Interviewer: The target is a DUF6894 family protein from Microvirga massiliensis: MARFYFHLVGAHDVIPDKDGLEVGSLAETLAEVLKAIEELRRDNPSTSTEWRGWRLDVADQSGAVAFSINLDRFLQ

The starting antibody Fv, numbered sequentially along each chain, is: VH: QVQLQQSGAEVKKPGESLKISCEASGYTFTKYWIGWVRQMPGKGLEWMGIIYPGDGDTRYSPPFQGQVTITADRSITTAYLEWSSLKASDTAMYYCARSDSSPFPSYFGPWGQGTLVTVSS VL: DIQMTQSPDSLAVSLGERATINCESSQTLLDDWVNLYGLAWYQQKPGQPPKLLISWTSFRESGVPDRFSGSGSGTSFTLTISSLQAEDVAVYYCQQARSEPVTFGQGTRLEIK

Here is the predicted structure of the unmutated complex.
Amino acid sequence: MARFYFHLVGAHDVIPDKDGLEVGSLAETLAEVLKAIEELRRDNPSTSTEWRGWRLDVADQSGAVAFSINLDRFLQ
Amino acid sequence: QVQLQQSGAEVKKPGESLKISCEASGYTFTKYWIGWVRQMPGKGLEWMGIIYPGDGDTRYSPPFQGQVTITADRSITTAYLEWSSLKASDTAMYYCARSDSSPFPSYFGPWGQGTLVTVSS
Amino acid sequence: DIQMTQSPDSLAVSLGERATINCESSQTLLDDWVNLYGLAWYQQKPGQPPKLLISWTSFRESGVPDRFSGSGSGTSFTLTISSLQAEDVAVYYCQQARSEPVTFGQGTRLEIK
Repeated sequence: MARFYFHLVGAHDVIPDKDGLEVGSLAETLAEVLKAIEELRRDNPSTSTEWRGWRLDVADQSGAVAFSINLDRFLQ
Repeated sequence: QVQLQQSGAEVKKPGESLKISCEASGYTFTKYWIGWVRQMPGKGLEWMGIIYPGDGDTRYSPPFQGQVTITADRSITTAYLEWSSLKASDTAMYYCARSDSSPFPSYFGPWGQGTLVTVSS
Repeated sequence: DIQMTQSPDSLAVSLGERATINCESSQTLLDDWVNLYGLAWYQQKPGQPPKLLISWTSFRESGVPDRFSGSGSGTSFTLTISSLQAEDVAVYYCQQARSEPVTFGQGTRLEIK
């Protein structure tokens, strides 16, 4: 288990995750995040326009980014 | 907790039909893909196809398109692999496996224990 | 289709030594959505189903020992076992998860020297 932080990063804004979450598996976490994003997009079809220039950075306690997800990227 | 329980070994003759099953438990059946993988005796792994039980979206690897049918029954959380007419070359171990990736099938775990199908005259 | 080629076909490594298995794809496995490479490694022991070891090139699955590590980029990927144990004798497969049809490497048999 290790603590990871889920920061929303835009061109001019950062919405930091101050609390973080204990993560047992990065693979499971990535799968869960992708499912959550897919559900949000299904519920709000304009999300690709609203999220232009935004990404989700998943970082460890040192601030090193383990992976990033481009929120304005189409899956296809 | 997550388990995929496959039906037992089968011994068949060429031309016979067969439907083998993969019963899922320990998770929400309609929210994950289930794939089928063939392993011929002494050979590697071959992806046959995959189904999303939530909406029935089914995809086949080209060699298996039209050769087998993959289905799912949501009411008993079971996926199936079916042949209408078996060939001796269908002799193999068949695994079902869950895929966590969305919207593309990508990584398989957990796996069923396998169903050995033997087709001989 | 993306072709997956493993090397070597088999290898023998002494207990406690490093084992290295390579996998090459015919096309890049980069997934631009997550900026990660869609490559997995599986271990299969005789009479058992495959077991997922590593996803996304380097993400170790829960319960997999730290001696297993994955690396690579583009079309070239590596599974490393830093200190070989007796229970690591198996056939190892790479698998691309970037495009349909899903394809596996032909397998690499790992033995104790």

Designer: All structures and effects on binding here are computed estimates, plausible but not measured.

Interviewer: The first round is heavy Asp100Val/Ser102Asn with light Val34Leu. What happens?

Designer: Heavy Asp100 starts against target Ala31, heavy Ser102 grazes target Glu38, and light Val34 meets target Leu34 and Ile69. The combination is predicted to weaken binding, so the starting design remains the reference. No reliable pose emerges, and I can't blame any single swap.

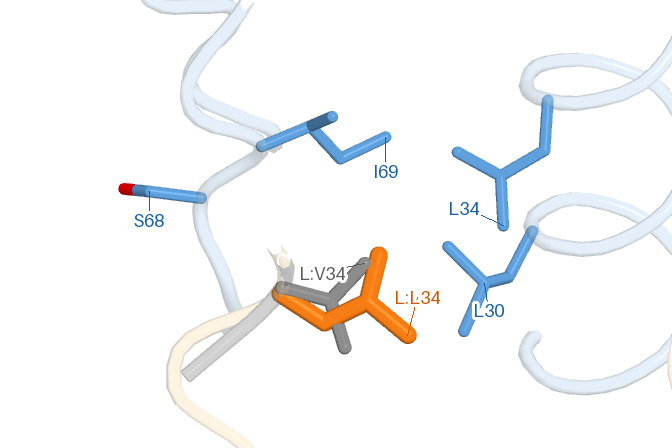
Light Val34Leu is shown near target Leu34 and Ile69, with the old side chain gray, the new one orange and target residues blue. Only one of the repeated predictions is pictured each time, with dashes for its possible hydrogen bonds; the text counts only contacts that most of the models share.

Interviewer: What about heavy Ser101Tyr?

Designer: This CDR-H3 serine has no stable contact with the target. The swap is predicted to be harmless but no help, and isn't kept. Tyrosine finds no steady partner either, which probably explains it.

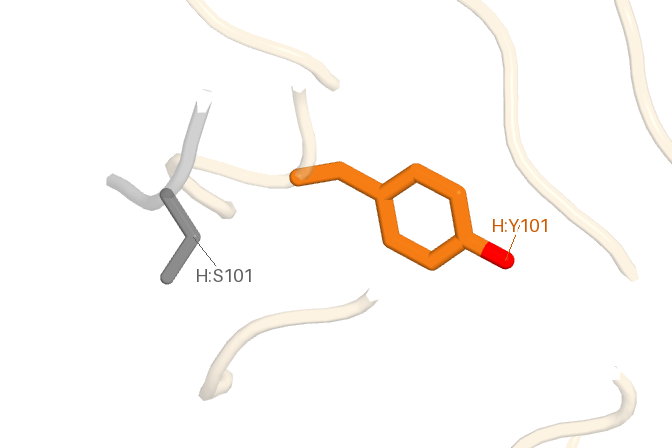
Heavy Ser101Tyr is shown with the old binder overlaid on the new pose and no target residue close enough to draw.

Interviewer: And light Ser55Arg?

Designer: That framework serine just brushes target Ala27. The variant is level by the score, so the reference stands. Arginine rests against Ala27 and forms a salt bridge with target Glu28, but heavy Arg59 now lies near target Arg42, and their repulsion may cancel the gain.

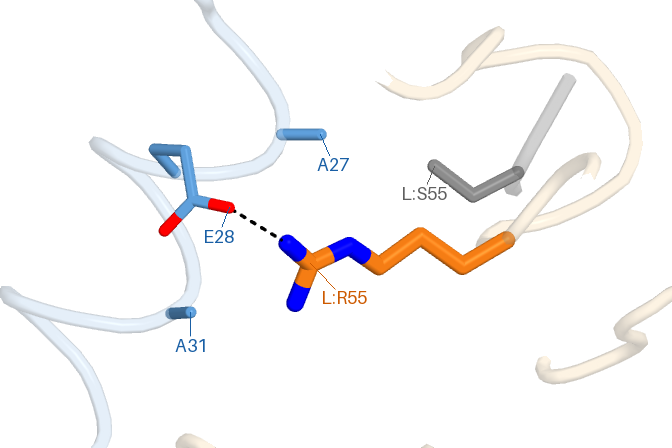
Light Ser55Arg appears beside target Ala27, Glu28 and Ala31.

Interviewer: How does light Val34Ser fare?

Designer: The valine, in CDR-L1, sits against target Leu34 and Ile69. Serine is predicted to be harmful and gives no dependable pose. A small polar group probably covers that hydrophobic patch poorly.

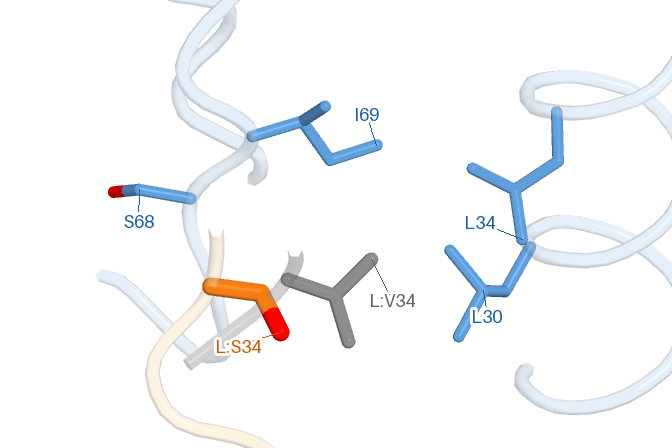
Light Val34Ser is drawn with target Leu30, Leu34 and Ile69.

Interviewer: What does the neighbouring swap, light Trp33Tyr, do?

Designer: Tryptophan contacts target Leu34, Ile69, Asn70, Arg73 and Leu75, and hydrogen-bonds to the Asn70 backbone through both its side chain and backbone. Tyrosine is predicted to strengthen binding greatly, and this becomes the reference. It keeps the packing and the backbone pairing, gives up the side-chain bond to Asn70, and adds target Phe74 and a hydrogen bond to target Arg41. The smaller ring may fit this site better.

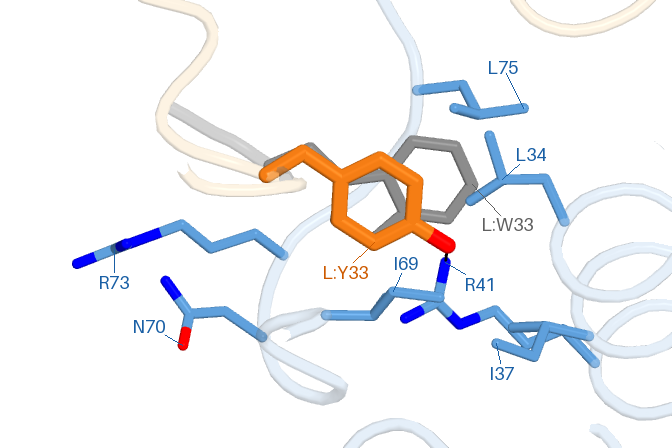
Light Trp33Tyr is shown among target Leu34, Arg41, Asn70 and Arg73.

Interviewer: And light Leu36Ile?

Designer: The leucine leans on target Phe67. Isoleucine is inferior by the score. It still touches Phe67, and light Asn35 gains a backbone bond to target Ser68. However, heavy Pro103 and light Tyr33 lose target Leu34, and the bond to target Arg41 goes. Branching nearer the backbone may shift the loop.

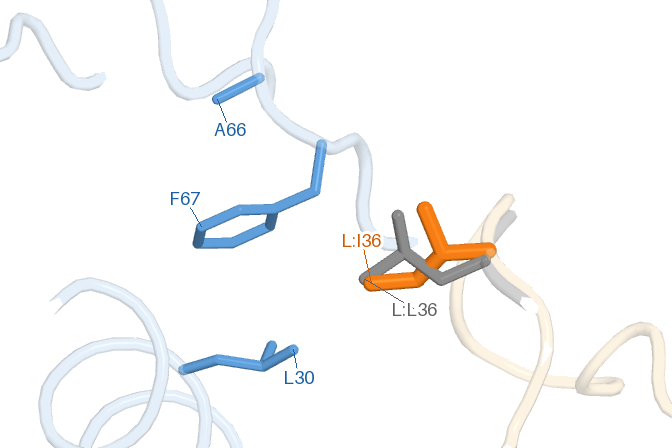
Light Leu36Ile appears with target Leu30, Ala66 and Phe67.

Interviewer: What comes of light Tyr33Asp?

Designer: Tyrosine spans target Leu34, Ile69, Asn70 and Arg73 through Leu75, and bonds to target Arg41. The swap is predicted to weaken binding sharply. Aspartate keeps the backbone bond to Asn70 and makes a salt bridge with Arg73, but the other contacts vanish. A charge pair apparently can't replace the ring's broad surface.

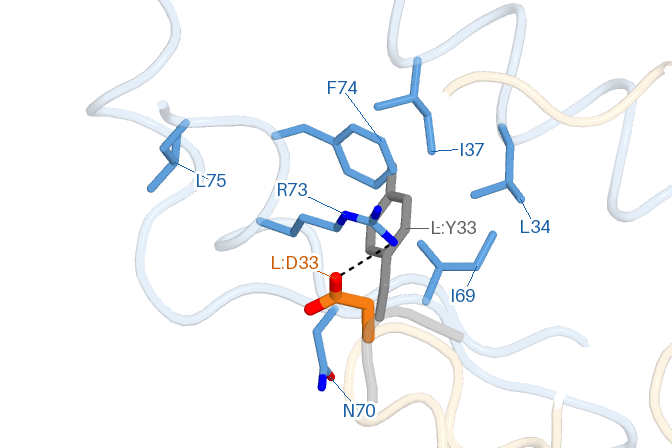
Light Tyr33Asp is drawn near target Asn70, Arg73 and Phe74.

Interviewer: How about light Asp31Ser?

Designer: This CDR-L1 aspartate has no lasting target contact. The swap is predicted to be helpful and joins the reference. Serine has none either, but elsewhere heavy Tyr32 reaches target Lys35, heavy Asp55 pairs with target Arg42, and heavy Pro103 meets target Phe74. Light Tyr33 loses target Leu34, Ile69 and Arg41, so those contacts look dispensable. The benefit seems indirect, perhaps from the antibody settling differently.

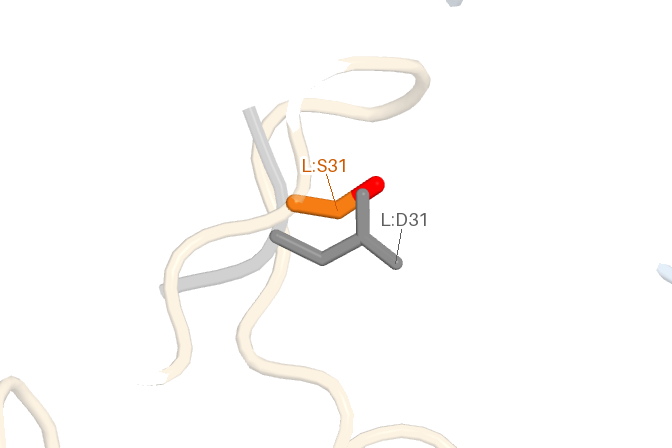
Light Asp31Ser is shown with no target residue near enough to draw.

Interviewer: What happens with heavy Tyr32Phe and light Tyr33Ser/Asn35Asp?

Designer: Heavy Tyr32 touches target Lys35. Light Tyr33 lies on target Arg73 and Phe74, while light Asn35 contacts target Phe67 and hydrogen-bonds to target Ser68. This round is inferior by the score. Most contacts survive, but light Ser33 loses Arg73, and light Val34 loses target Leu30 and Phe67. Looser CDR-L1 packing may be responsible, though no swap is isolated.

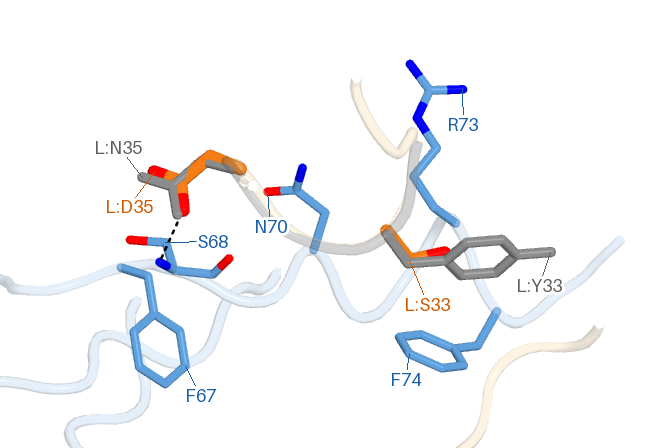
Light Tyr33Ser/Asn35Asp appears beside target Phe67, Ser68, Arg73 and Phe74.

Interviewer: And light Tyr33Ser alone?

Designer: Besides touching target Arg73 and Phe74, the tyrosine pairs backbones with target Asn70. Serine is predicted to be very harmful. It retains those partners, and light Val34 loses target Phe67, which hardly explains so large a drop. The ring's bulk probably matters, and the previous round's other swaps may have softened its loss.

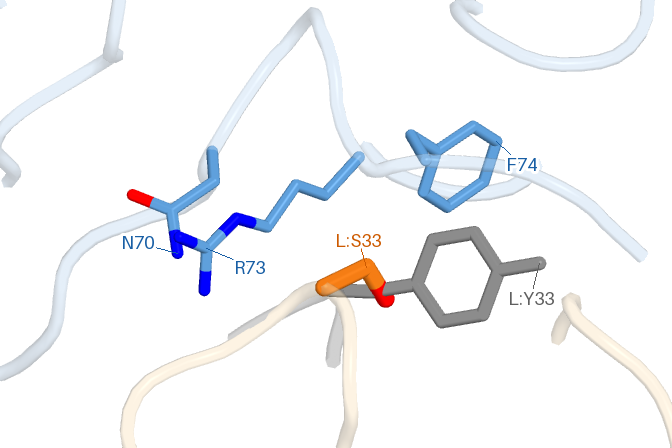
Light Tyr33Ser is shown with target Asn70, Arg73 and Phe74.

Interviewer: What about heavy Asp100Glu/Pro103Leu with light Leu36Pro?

Designer: Heavy Asp100 skims target Ala31, heavy Pro103 contacts target Leu34 and Phe74, and light Leu36 meets target Phe67. By the score the result is far inferior, and its placement is uncertain. Removing one proline and adding another could reshape both loops, but the effects can't be separated.

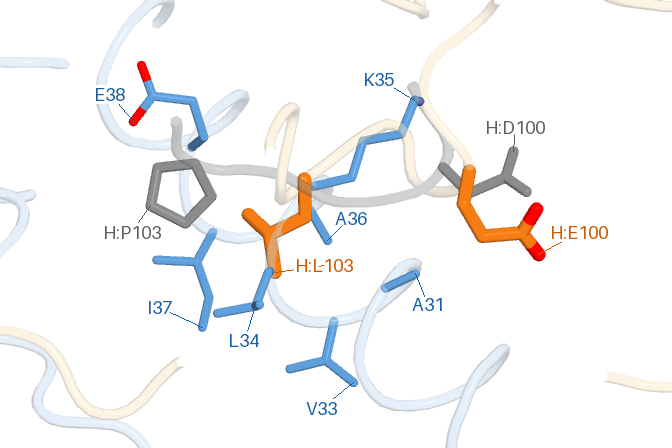
Heavy Asp100Glu/Pro103Leu is overlaid on the earlier design's pose near target Ala31, Leu34 and Glu38.

Interviewer: How does heavy Ser102Tyr do?

Designer: The serine lightly touches target Leu34, Lys35 and Glu38. Predicted binding is about unchanged, so the reference stays. Tyrosine presses against all of them and target Phe74, but the salt bridge from heavy Asp55 to target Arg42 disappears, possibly offsetting the extra packing.

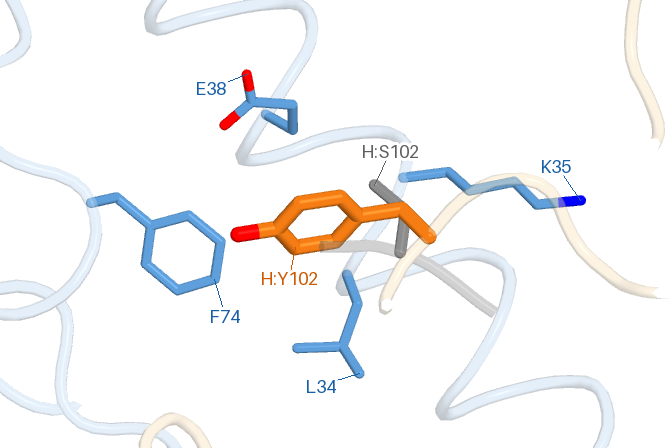
Heavy Ser102Tyr is drawn with target Leu34, Lys35, Glu38 and Phe74.

Interviewer: And light Val34Asn?

Designer: The valine now nestles among target Leu30, Leu34, Phe67 and Ile69. Asparagine is predicted to weaken binding severely, leaving no trustworthy pose. As with serine, burying a polar group here is probably costly. Leucine appeared only in an inferior combination, so a size limit is possible but unproven.

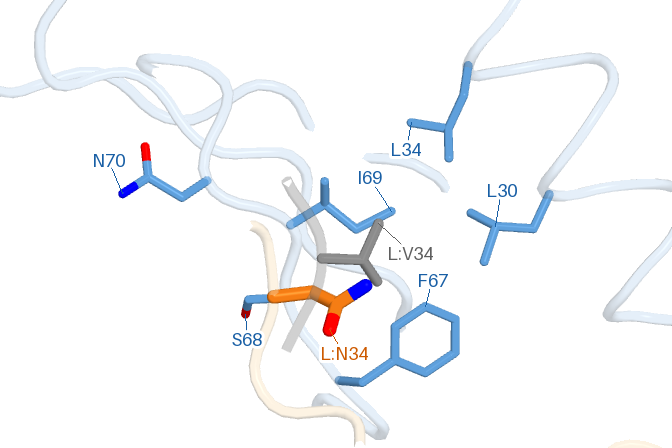
Light Val34Asn appears among target Leu30, Leu34, Phe67 and Ile69.

Interviewer: What follows from heavy Gly109Asp with light Tyr33Glu/Asn35Gln?

Designer: The glycine has no consistent target contact. Light Tyr33 engages target Asn70, Arg73 and Phe74, and light Asn35 engages target Phe67 and Ser68. Together the swaps are predicted to be very harmful, with no clear pose to inspect. Losing the ring would fit earlier rounds, but the other swaps may contribute.

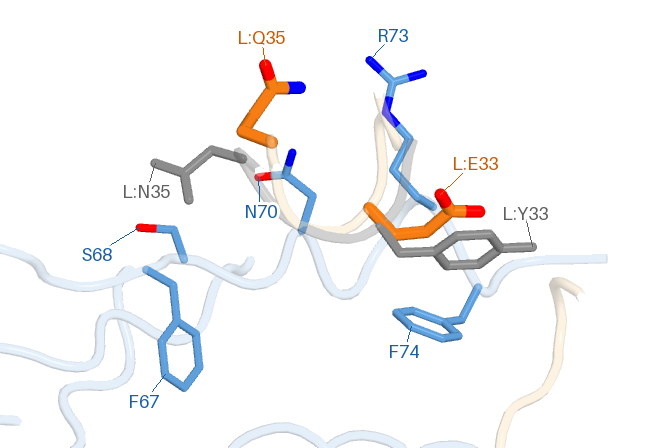
Light Tyr33Glu/Asn35Gln is shown near target Ser68, Asn70, Arg73 and Phe74.

Interviewer: What about light Phe59Ile?

Designer: This CDR-L2 phenylalanine covers target Leu26, Ala27, Leu30 and Phe67. The swap is predicted to weaken binding. Isoleucine reaches only Leu26 and Ala27, and light Val34 loses target Leu30 and Leu34. The likely cost is reduced hydrophobic coverage with nothing gained in return.

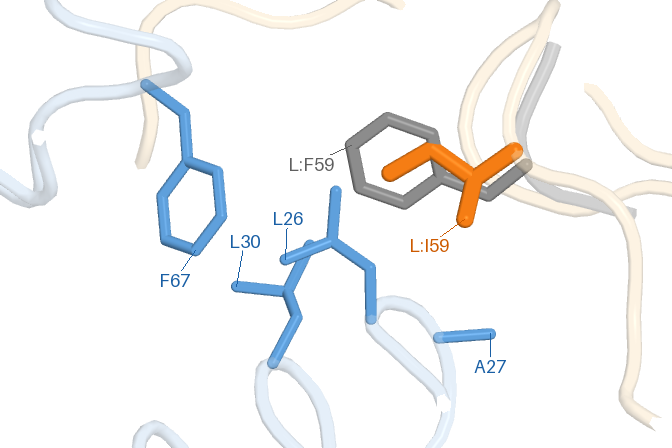
Light Phe59Ile is drawn beside target Leu26, Ala27, Leu30 and Phe67.

Interviewer: And heavy Ser101Tyr with light Phe59Leu/Glu61His?

Designer: Heavy Ser101 has no steady partner, light Phe59 covers that same patch, and light Glu61 grazes target Ala27. The combination is superior by the score and becomes the reference. Heavy Tyr101 still lacks a stable contact, light Leu59 keeps only target Leu26 and Ala27, and light His61 settles on Ala27.

Although light Val34 loses target Leu30, light Ser62 now hydrogen-bonds to target Glu28, heavy Pro103 reaches target Glu38, and heavy Phe104 meets target Leu34. These gains may outweigh the lost ring, but no single swap can take the credit.

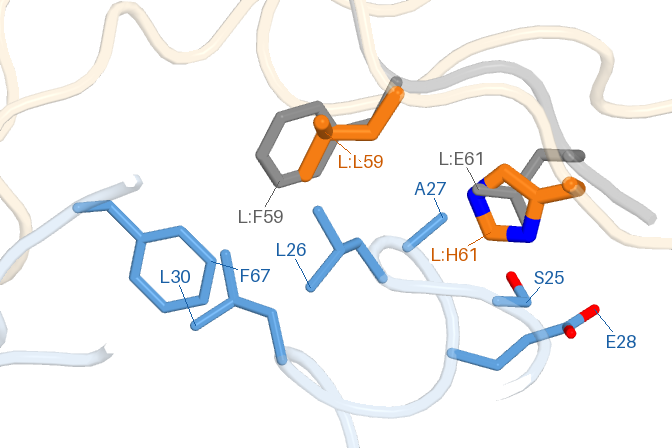
Light Phe59Leu/Glu61His appears with target Leu26, Ala27, Glu28 and Leu30.

Interviewer: Which design is best overall?

Designer: That one, carrying heavy Ser101Tyr and light Asp31Ser/Trp33Tyr/Phe59Leu/Glu61His. It is far superior to the start by the score, and its interface is confidently predicted. Its sequence is: VH: QVQLQQSGAEVKKPGESLKISCEASGYTFTKYWIGWVRQMPGKGLEWMGIIYPGDGDTRYSPPFQGQVTITADRSITTAYLEWSSLKASDTAMYYCARSDYSPFPSYFGPWGQGTLVTVSS VL: DIQMTQSPDSLAVSLGERATINCESSQTLLSDYVNLYGLAWYQQKPGQPPKLLISWTSLRHSGVPDRFSGSGSGTSFTLTISSLQAEDVAVYYCQQARSEPVTFGQGTRLEIK

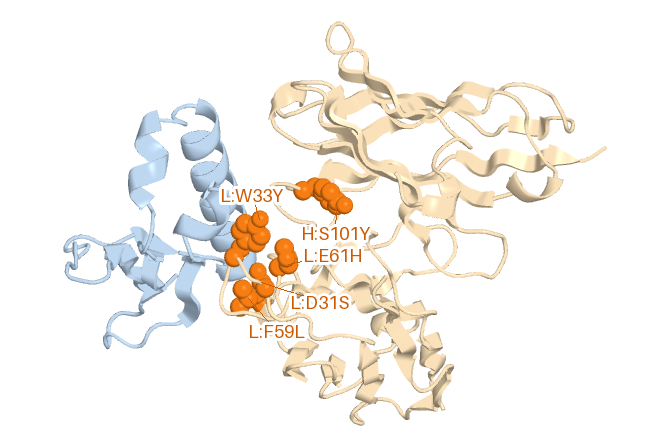
The whole final complex shows the target in pale blue and the binder in pale orange, with side chains that differ from the start as orange spheres.

Interviewer: So what does this target want from a binder?

Designer: The predictions favor CDR-L1 lying along the target strand from Phe67 to Asn70, with backbone hydrogen bonds from light Asp32, Tyr33 and Asn35. They prefer tyrosine at light 33 against target Arg73 and Phe74, hydrophobic valine at light 34 against target Leu34 and Phe67, and leucine at light 36. Serine beats aspartate at light 31, apparently indirectly.

Around that core, they favor nonpolar contact with the target helix through light Trp56 and Leu59 and heavy Pro103 and Phe104, though Leu59 is supported only alongside its companion swaps. They argue against polar residues at light 34, small or acidic ones at light 33, and isoleucine at light 36 or 59. An added salt bridge or a larger contact patch does not by itself ensure stronger predicted binding.